Client: One aspartate stands out at this site, in a target loop where several binder residues converge. The target is bacterial aspartate 1-decarboxylase, and the binder is a 66-residue minibinder.

Target: MFRTMLKSKIHRATVTQADLHYVGSVTVDEDLLDAADLLPGEQVAIVDITNGARLETYVIPGRRGSGVIGINGAAAHLVHPGDLVILISYGQMDDAEARAYRPKVVHVDADNKIVELTADPTTAAPGTAGAPVPNPLAATPA

Starting binder: QHPLALFSPEQQARILAYLERQHARGGQPNPGNPRSARLSPEERRRERERHDRLYERAVRYAEENQ

Modelled complex:
């Protein structure tokens, strides 16, 4: 039996640009793609914390170190520069792999610079500063 | 347990290279980011400290696990 499991996420990133004129995709700083184990063309879900929008698209690489999160195509009607988003990738895993898999969770600052790497998807980062705050209702990761 | 342990050696090298580049920039903001201008000096200092701590732990992990 295969399960769809959280593979990685980039948590509370800032959308830096939007362009209605390009094919539906999301441009992501290639350094962030590396940390989130994302390949060019890989599907991601985008959840907009600022306004509640949710969509799916594929990633294309952006210039390393730029901090770019660029929303391309019709999604730019929903997700705007300055919004906070979560980029989420899922993987198909058999039952044994799914039970052992530890996701790659990337926390970024307001400049989309990496400030935390963790395997605990239940840890919430406080605002734009401070240490991540555990979810008190979540089980502790093994 | 350092989360770099979840990555292949090649992926670890790419992540370390990123952290080195950001460390060398001394916490300079990314141009064109609409949220970056809204940070107070105290908030920006705390974010730089988080990055520096991540960088130092990553380097130590890589040295100990060569």
């Amino acid at each position: 039996m295969f399960r769809t499991m959280l593979k990685s996420k980039i948590h509370r990133a800032t959308v830096t640009q939007a362009d209605l004129h390009y094919v539906g995709s999301v441009t992501v700083d290639e350094d962030l793609l590396d940390a989130a184990d994302l390949l060019p063309g890989e599907q991601v879900a985008i959840v907009d914390i600022t306004n509640g929008a949710r969509l799916e698209t594929y990633v294309i690489p952006g210039r390393r170190g730029s901090g770019v999160i660029g929303i391309n195509g019709a999604a730019a009607h929903l997700v705007h520069p300055g919004d906070l988003v979560i980029l989420i990738s899922y993987g198909q895993m058999d039952d044994a792999e799914a039970r052992a898999y530890r996701p790659k969770v990337v926390h970024v600052d307001a400049d989309n610079k990496i400030v935390e790497l963790t395997a605990d998807p239940t840890t919430a980062a406080p605002g734009t500063a401070g240490a991540p705050v555990p979810n008190p209702l979540a089980a502790t990761p093994a | 347990q350092h989360p770099l342990a979840l990555f292949s050696p090649e992926q670890q090298a790419r992540i370390l290279a990123y952290l080195e580049r950001q460390h060398a920039r001394g916490g300079q903001p990314n141009p064109g980011n609409p949220r970056s201008a809204r940070l107070s000096p105290e908030e920006r200092r705390r974010e730089r400290e988080r990055h520096d701590r991540l960088y130092e732990r990553a380097v130590r992990y890589a040295e100990e696990n060569q």

Consultant: That is the target's Asp111, met by the binder's Asn30, Ser36 and Arg44. The binder's first helix lies along target Asp31, Asp34 and Ala35, a long loop follows, and its second helix covers target Ile114 to Glu116. All structures and binding outcomes here come from computer prediction, not measurement. Each mutant is compared with the reference, the best design so far.

Client: What does R21Q do? Arg21, in the binder's first helix, forms a salt bridge with target Asp31 and sits near the like charge of target Arg64.

Consultant: It is expected to reduce affinity sharply, and no reliable binding pose emerges. Glutamine is shorter and neutral, so the lost salt bridge probably matters more than any relief from repulsion.

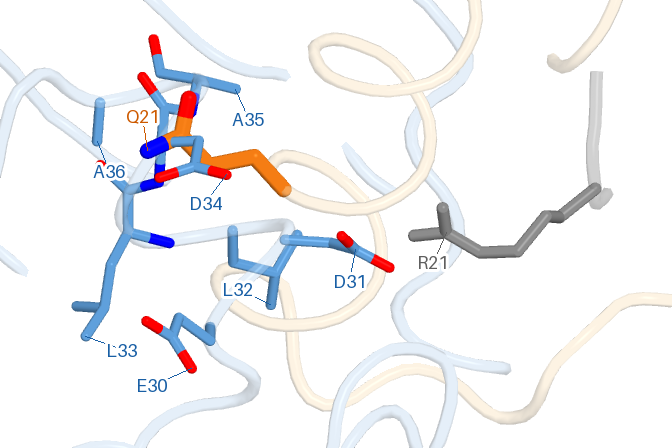
R21Q near target Asp31 and Asp34, with the old side chain gray, the new one orange and target residues blue. Throughout, dashed lines are the polar contacts of just the one model drawn; the text follows the consensus of the predictions, so the two can differ.

Client: And P29M? Pro29, in the binder's long loop, only grazes target Asp111 and Lys113.

Consultant: Expect a large reduction in affinity, with the binder's placement left uncertain. Such faint contacts do not explain it, and the reference keeps its proline.

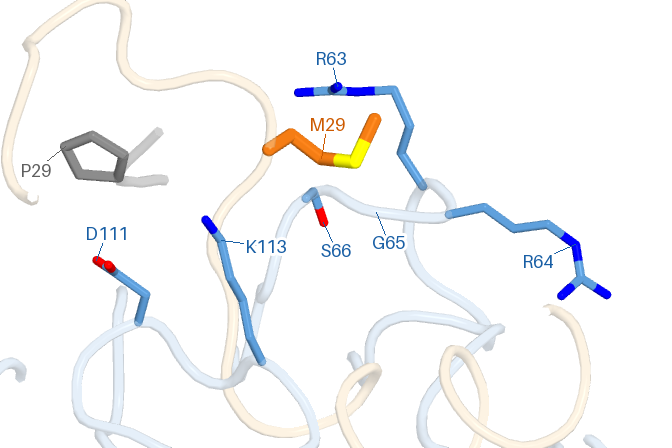
P29M beside target Asp111 and Lys113.

Client: Q1A changes the binder's first residue, which brushes target Arg102.

Consultant: Affinity is expected to stay about the same. Alanine makes no lasting contact, and the chain end probably contributes little either way. The reference stands.

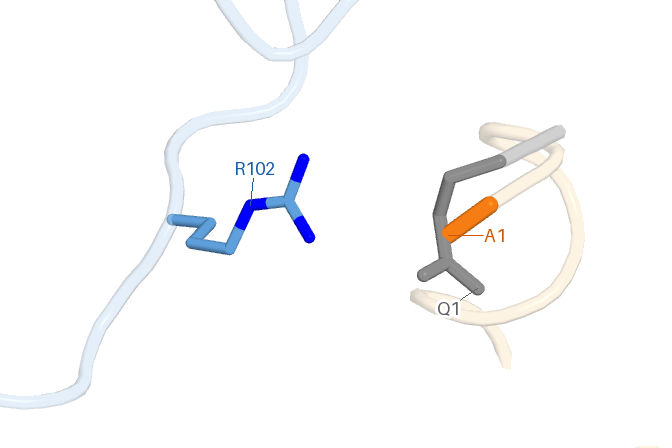
Q1A with target Arg102.

Client: How about Y18D with R46N? Tyr18, in the binder's first helix, rests against target Asp31 and Ile114 and hydrogen bonds to the latter's backbone. Arg46, in its second helix, touches target Ala129.

Consultant: Together they are expected to reduce affinity greatly, and the complex has no dependable pose. Trading an aromatic ring for a negative charge beside target Asp31 is a plausible cause, but this mutant cannot separate the two replacements. Neither is kept.

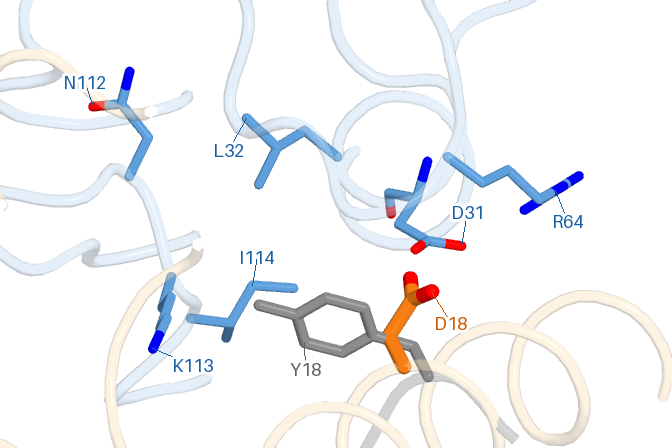
Y18D among target Asp31, Lys113 and Ile114.

Client: What about H51F? His51, in the binder's second helix, hydrogen bonds to the backbone of target Ile114.

Consultant: This one is expected to enhance affinity and becomes the reference. Phe51 loses that bond and only skims target Ile114 and Val115. Binder Arg50 gains contact with target Glu116, while binder Arg35 leaves target Gly82. A nonpolar ring may suit these hydrophobic neighbors, though the contacts alone do not account for the gain.

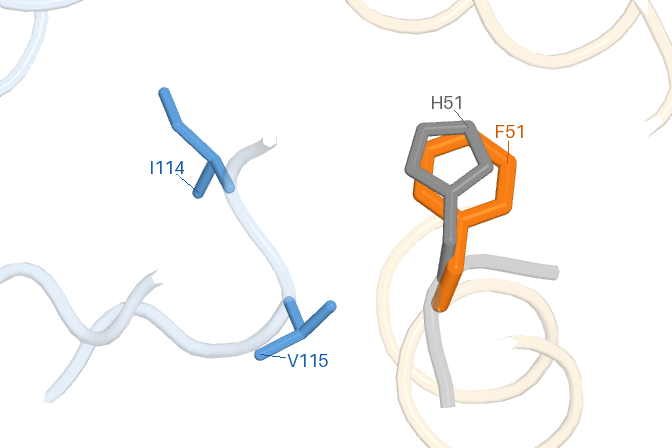
H51F next to target Ile114 and Val115.

Client: Consider N33V. Asn33, in the binder's loop, lies against target Thr16 and hydrogen bonds to the backbone of target Ala110.

Consultant: The replacement is expected to reduce affinity steeply, with no well-defined pose. Valine branches close to the backbone and may not fit the turn that asparagine allows. Asn33 stays.

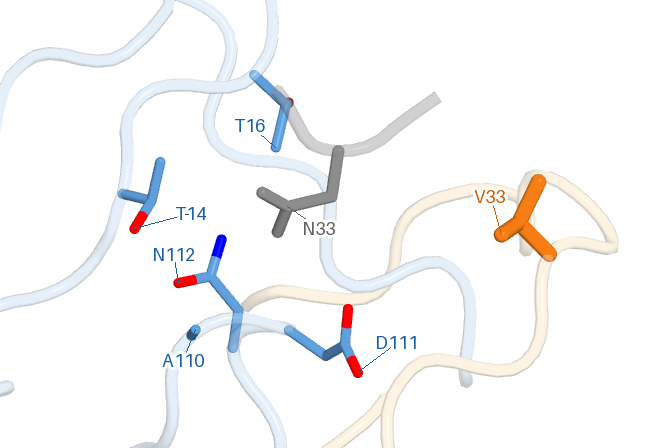
N33V near target Thr16 and Ala110.

Client: What happens with E47V? Glu47, in the binder's second helix, presses against target Asp109, putting two negative charges together.

Consultant: No real change in affinity is expected, so the reference holds. Val47 still touches target Asp109 without the repulsion, but the salt bridge from binder Arg44 to target Asp111 disappears, as do contacts with target Gly82 and Glu116. Those losses may cancel the benefit.

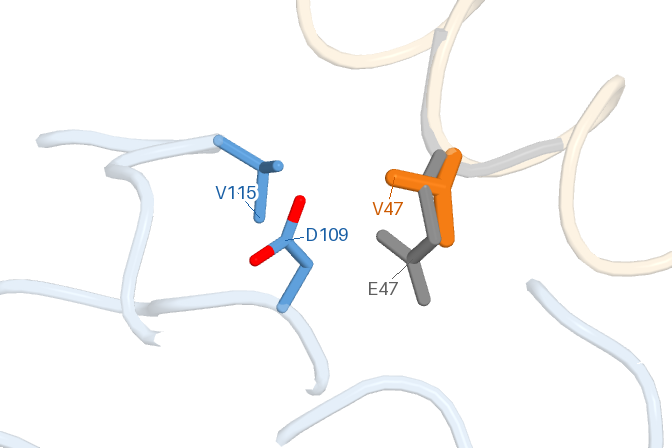
E47V with target Asp109 and Val115.

Client: And Q28M? The binder's loop residue Gln28 hydrogen bonds through its backbone to target Lys113.

Consultant: Affinity is expected to fall a long way, and the pose becomes unreliable. Methionine has the same backbone, so that bond offers no direct explanation. Perhaps a greasy side chain changes how the loop settles. The replacement is dropped.

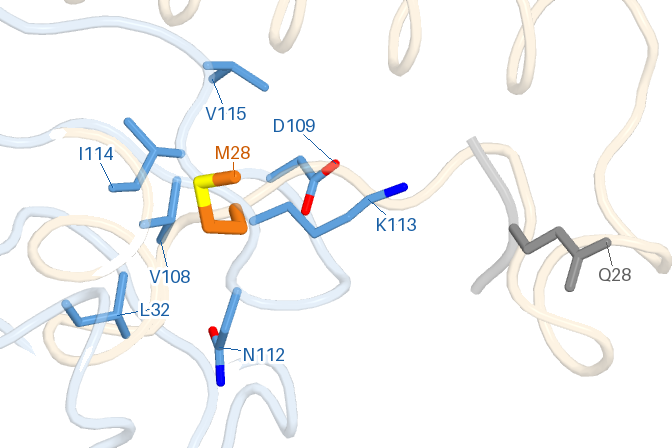
Q28M near target Asn112, Lys113 and Ile114.

Client: What of L39Q? Leu39, late in the binder's loop, sits against target Ala110.

Consultant: A severe reduction in affinity is expected, with no convincing pose. Leucine probably covers the alanine's methyl group and helps organize the loop, jobs a polar amide would do poorly. Leu39 remains.

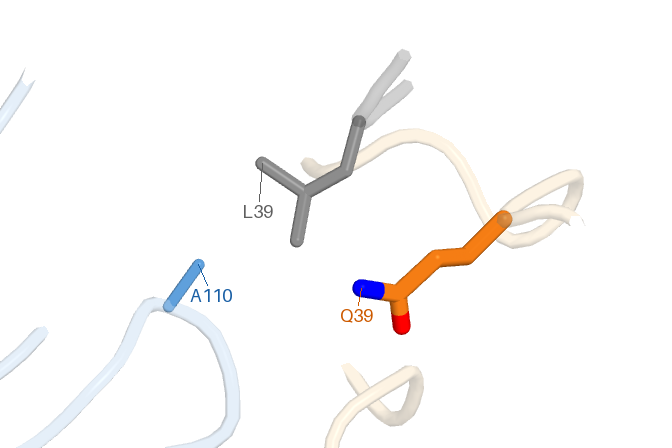
L39Q beside target Ala110.

Client: Take R46N alone. In the current reference, binder Arg46 touches target Ala129 and Gly130 and hydrogen bonds to the Ala129 backbone.

Consultant: It is expected to leave affinity essentially unchanged and is not adopted. Asn46 has no persistent contact, while binder Arg50 trades target Glu116 for a hydrogen bond to the backbone of target Pro126. This points to Y18D as the problem in the earlier pair, although that pair was made before H51F.

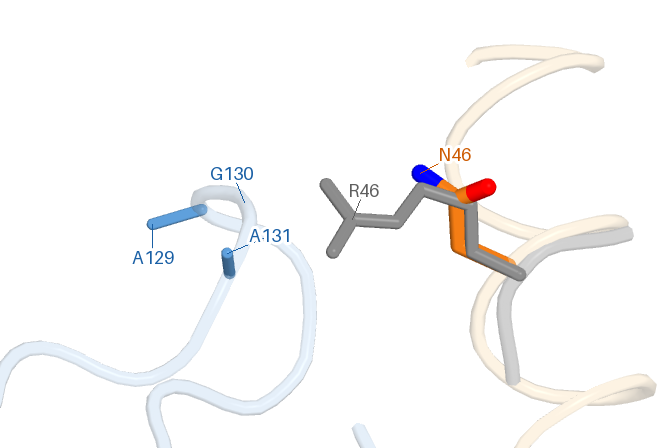
R46N with target Ala129 and Gly130.

Client: Does R46L differ? It replaces the same arginine against target Ala129 and Gly130.

Consultant: Expected affinity is again about level, and the reference stands. Leu46 makes no stable contact, and binder Arg50 lets go of target Glu116. Since polar and nonpolar replacements are both tolerated, this grip on the target's tail seems dispensable.

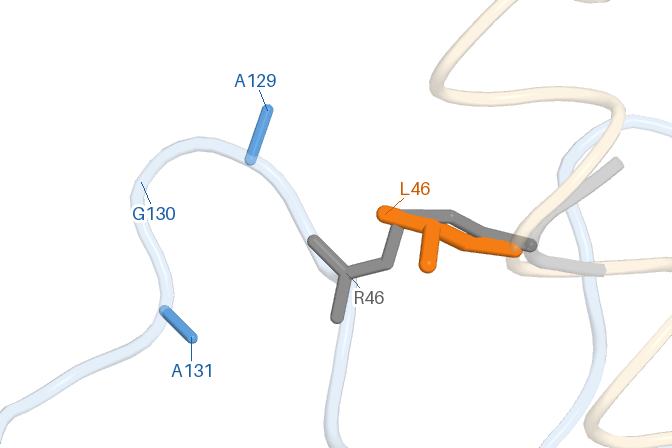
R46L with target Ala129 and Gly130.

Client: How do E20R and E47Q fare together? Glu20, in the binder's first helix, has no regular target contact, and binder Glu47 still lies against target Asp109.

Consultant: The pair is expected to enhance affinity, and both enter the reference. Arg20 also stays clear of the target. Gln47 keeps touching target Asp109 and hydrogen bonds to it, to Asp111 and to the Ala110 backbone, although some packing on target Ala110, Asp111 and Glu116 is lost elsewhere. An amide removes the repulsion and, unlike valine, donates hydrogen bonds. That is an appealing explanation, but Arg20 could help through helix stability or overall charge, so neither gets sole credit.

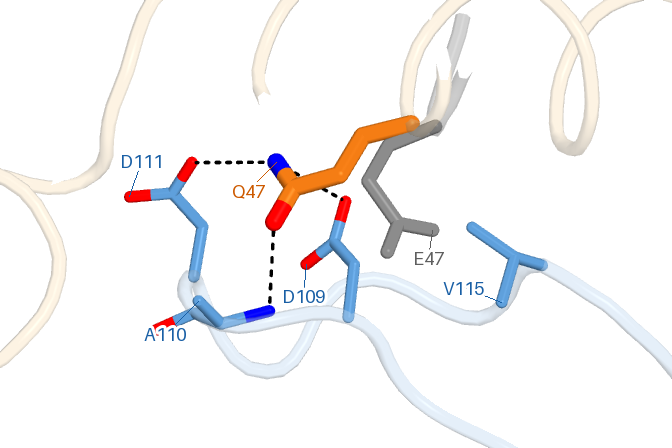
E47Q among target Asp109, Ala110 and Asp111.

Client: What about R14E? Arg14, in the binder's first helix, packs against target Asp34 in a salt bridge, with target Arg64 nearby.

Consultant: Reversing the charge is expected to reduce affinity, so Arg14 stays. Glu14 places a negative charge next to target Asp34, likely turning attraction into repulsion. Binder Leu54 also loses target Leu117, and new contacts with target Ser66 and Pro126 apparently do not compensate.

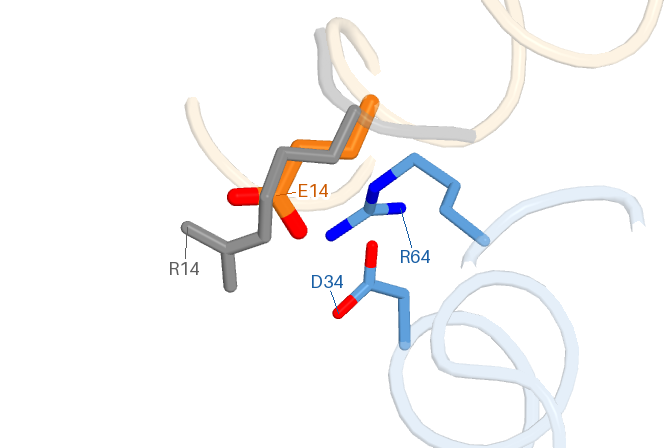
R14E with target Asp34 and Arg64.

Client: And N33G? Binder Asn33 still meets target Thr16 and the Ala110 backbone.

Consultant: Little change in affinity is expected, and the reference is retained. The loop finds other partners: binder Gly32 and Gly33 form backbone hydrogen bonds with target Ser66, and contacts with target Gly67 and Lys113 appear, while some with Thr14, Gly82 and Asp111 go. Asparagine's own contacts therefore look replaceable. Both glycine and asparagine adopt backbone angles that valine resists, which would fit all three results.

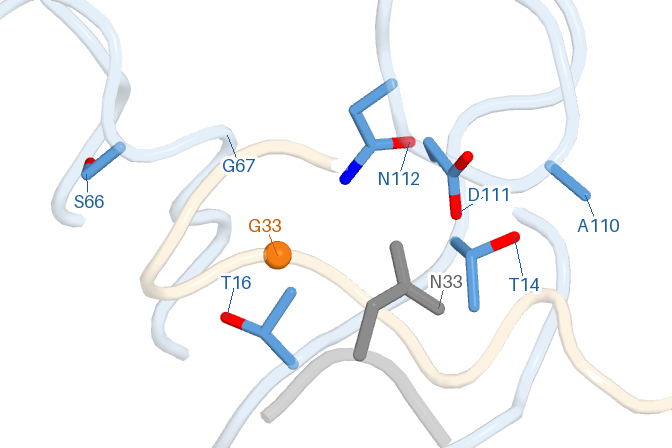
N33G near target Thr16, Ser66 and Ala110.

Client: What does F7Y do? Phe7, just before the binder's first helix, nestles against target Ala35 and Lys104.

Consultant: It is expected to enhance affinity and joins the reference. Tyr7 keeps both contacts and adds a hydrogen bond to the backbone of target Ala35. The hydroxyl probably reaches a carbonyl there without disturbing the ring's fit.

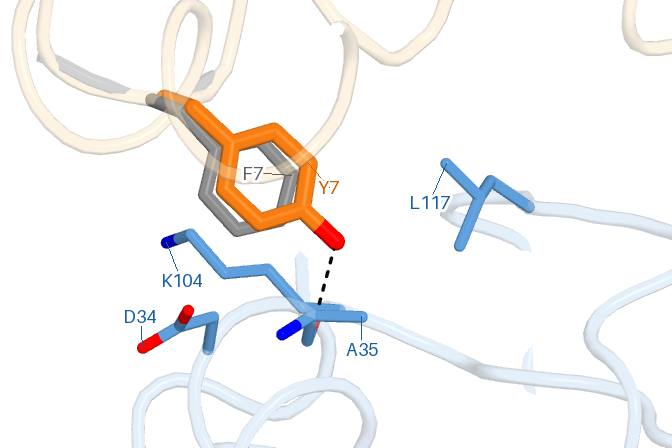
F7Y beside target Ala35 and Lys104.

Client: How about P29R? Binder Pro29 now only just reaches target Asp111.

Consultant: Affinity is expected to hold roughly steady, so the proline stays. Arg29 lightly touches target Asp111 and Lys113, and binder Asn30 regains its packing on Asp111. Proline's rigidity thus seems unnecessary here. A charged side chain may suit this spot better than methionine, but the references differ and the contacts do not settle it.

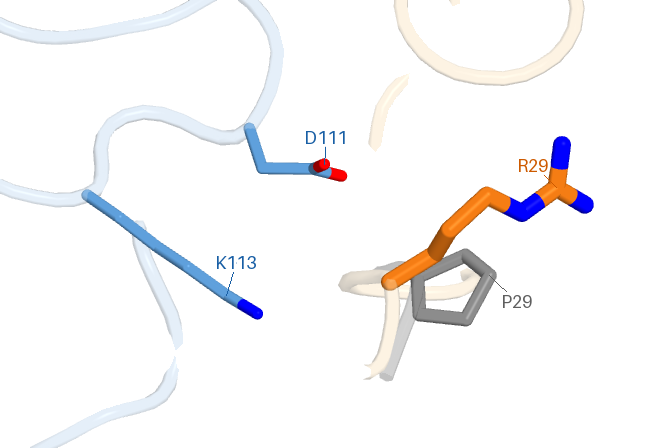
P29R beside target Asp111 and Lys113.

Client: Which design comes out best overall?

Consultant: The one carrying F7Y, E20R, E47Q and H51F. It is expected to enhance affinity greatly over the start, and its interface is predicted with confidence.

Final binder: QHPLALYSPEQQARILAYLRRQHARGGQPNPGNPRSARLSPEERRRQRERFDRLYERAVRYAEENQ

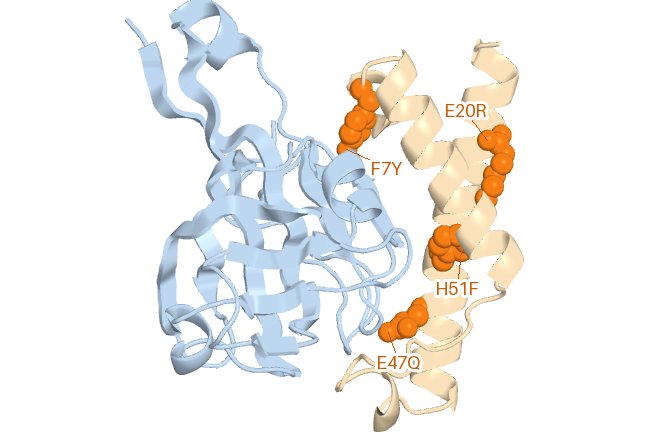
The final complex, with the target pale blue, the binder pale orange and the side chains that differ from the start as orange spheres.

Client: So what does this target want from a binder?

Consultant: The predictions favor positive side chains at binder positions 14 and 21, facing target Asp34 and Asp31. They favor tyrosine at binder positions 7 and 18, where a ring packs and a hydroxyl can bond to the backbone of target Ala35 or Ile114.

Along the target's Asp109 to Asp111 loop, they favor hydrogen bond donors, including binder Ser36, Arg44 and Gln47, the last supported only together with Arg20. Nonpolar side chains suit the neighboring surfaces: binder Leu39 on target Ala110, and binder Phe51 and Leu54 by target Ile114 and Val115. Binder position 33 accepts asparagine or glycine, while positions 1 and 46 appear forgiving.

The predictions argue against acids facing the target's aspartates, against neutralizing binder Arg21, and against glutamine in place of binder Leu39. They also disfavor methionine at binder position 28 or 29 and valine at 33, all in a loop that can be sensitive even where it hardly meets the target.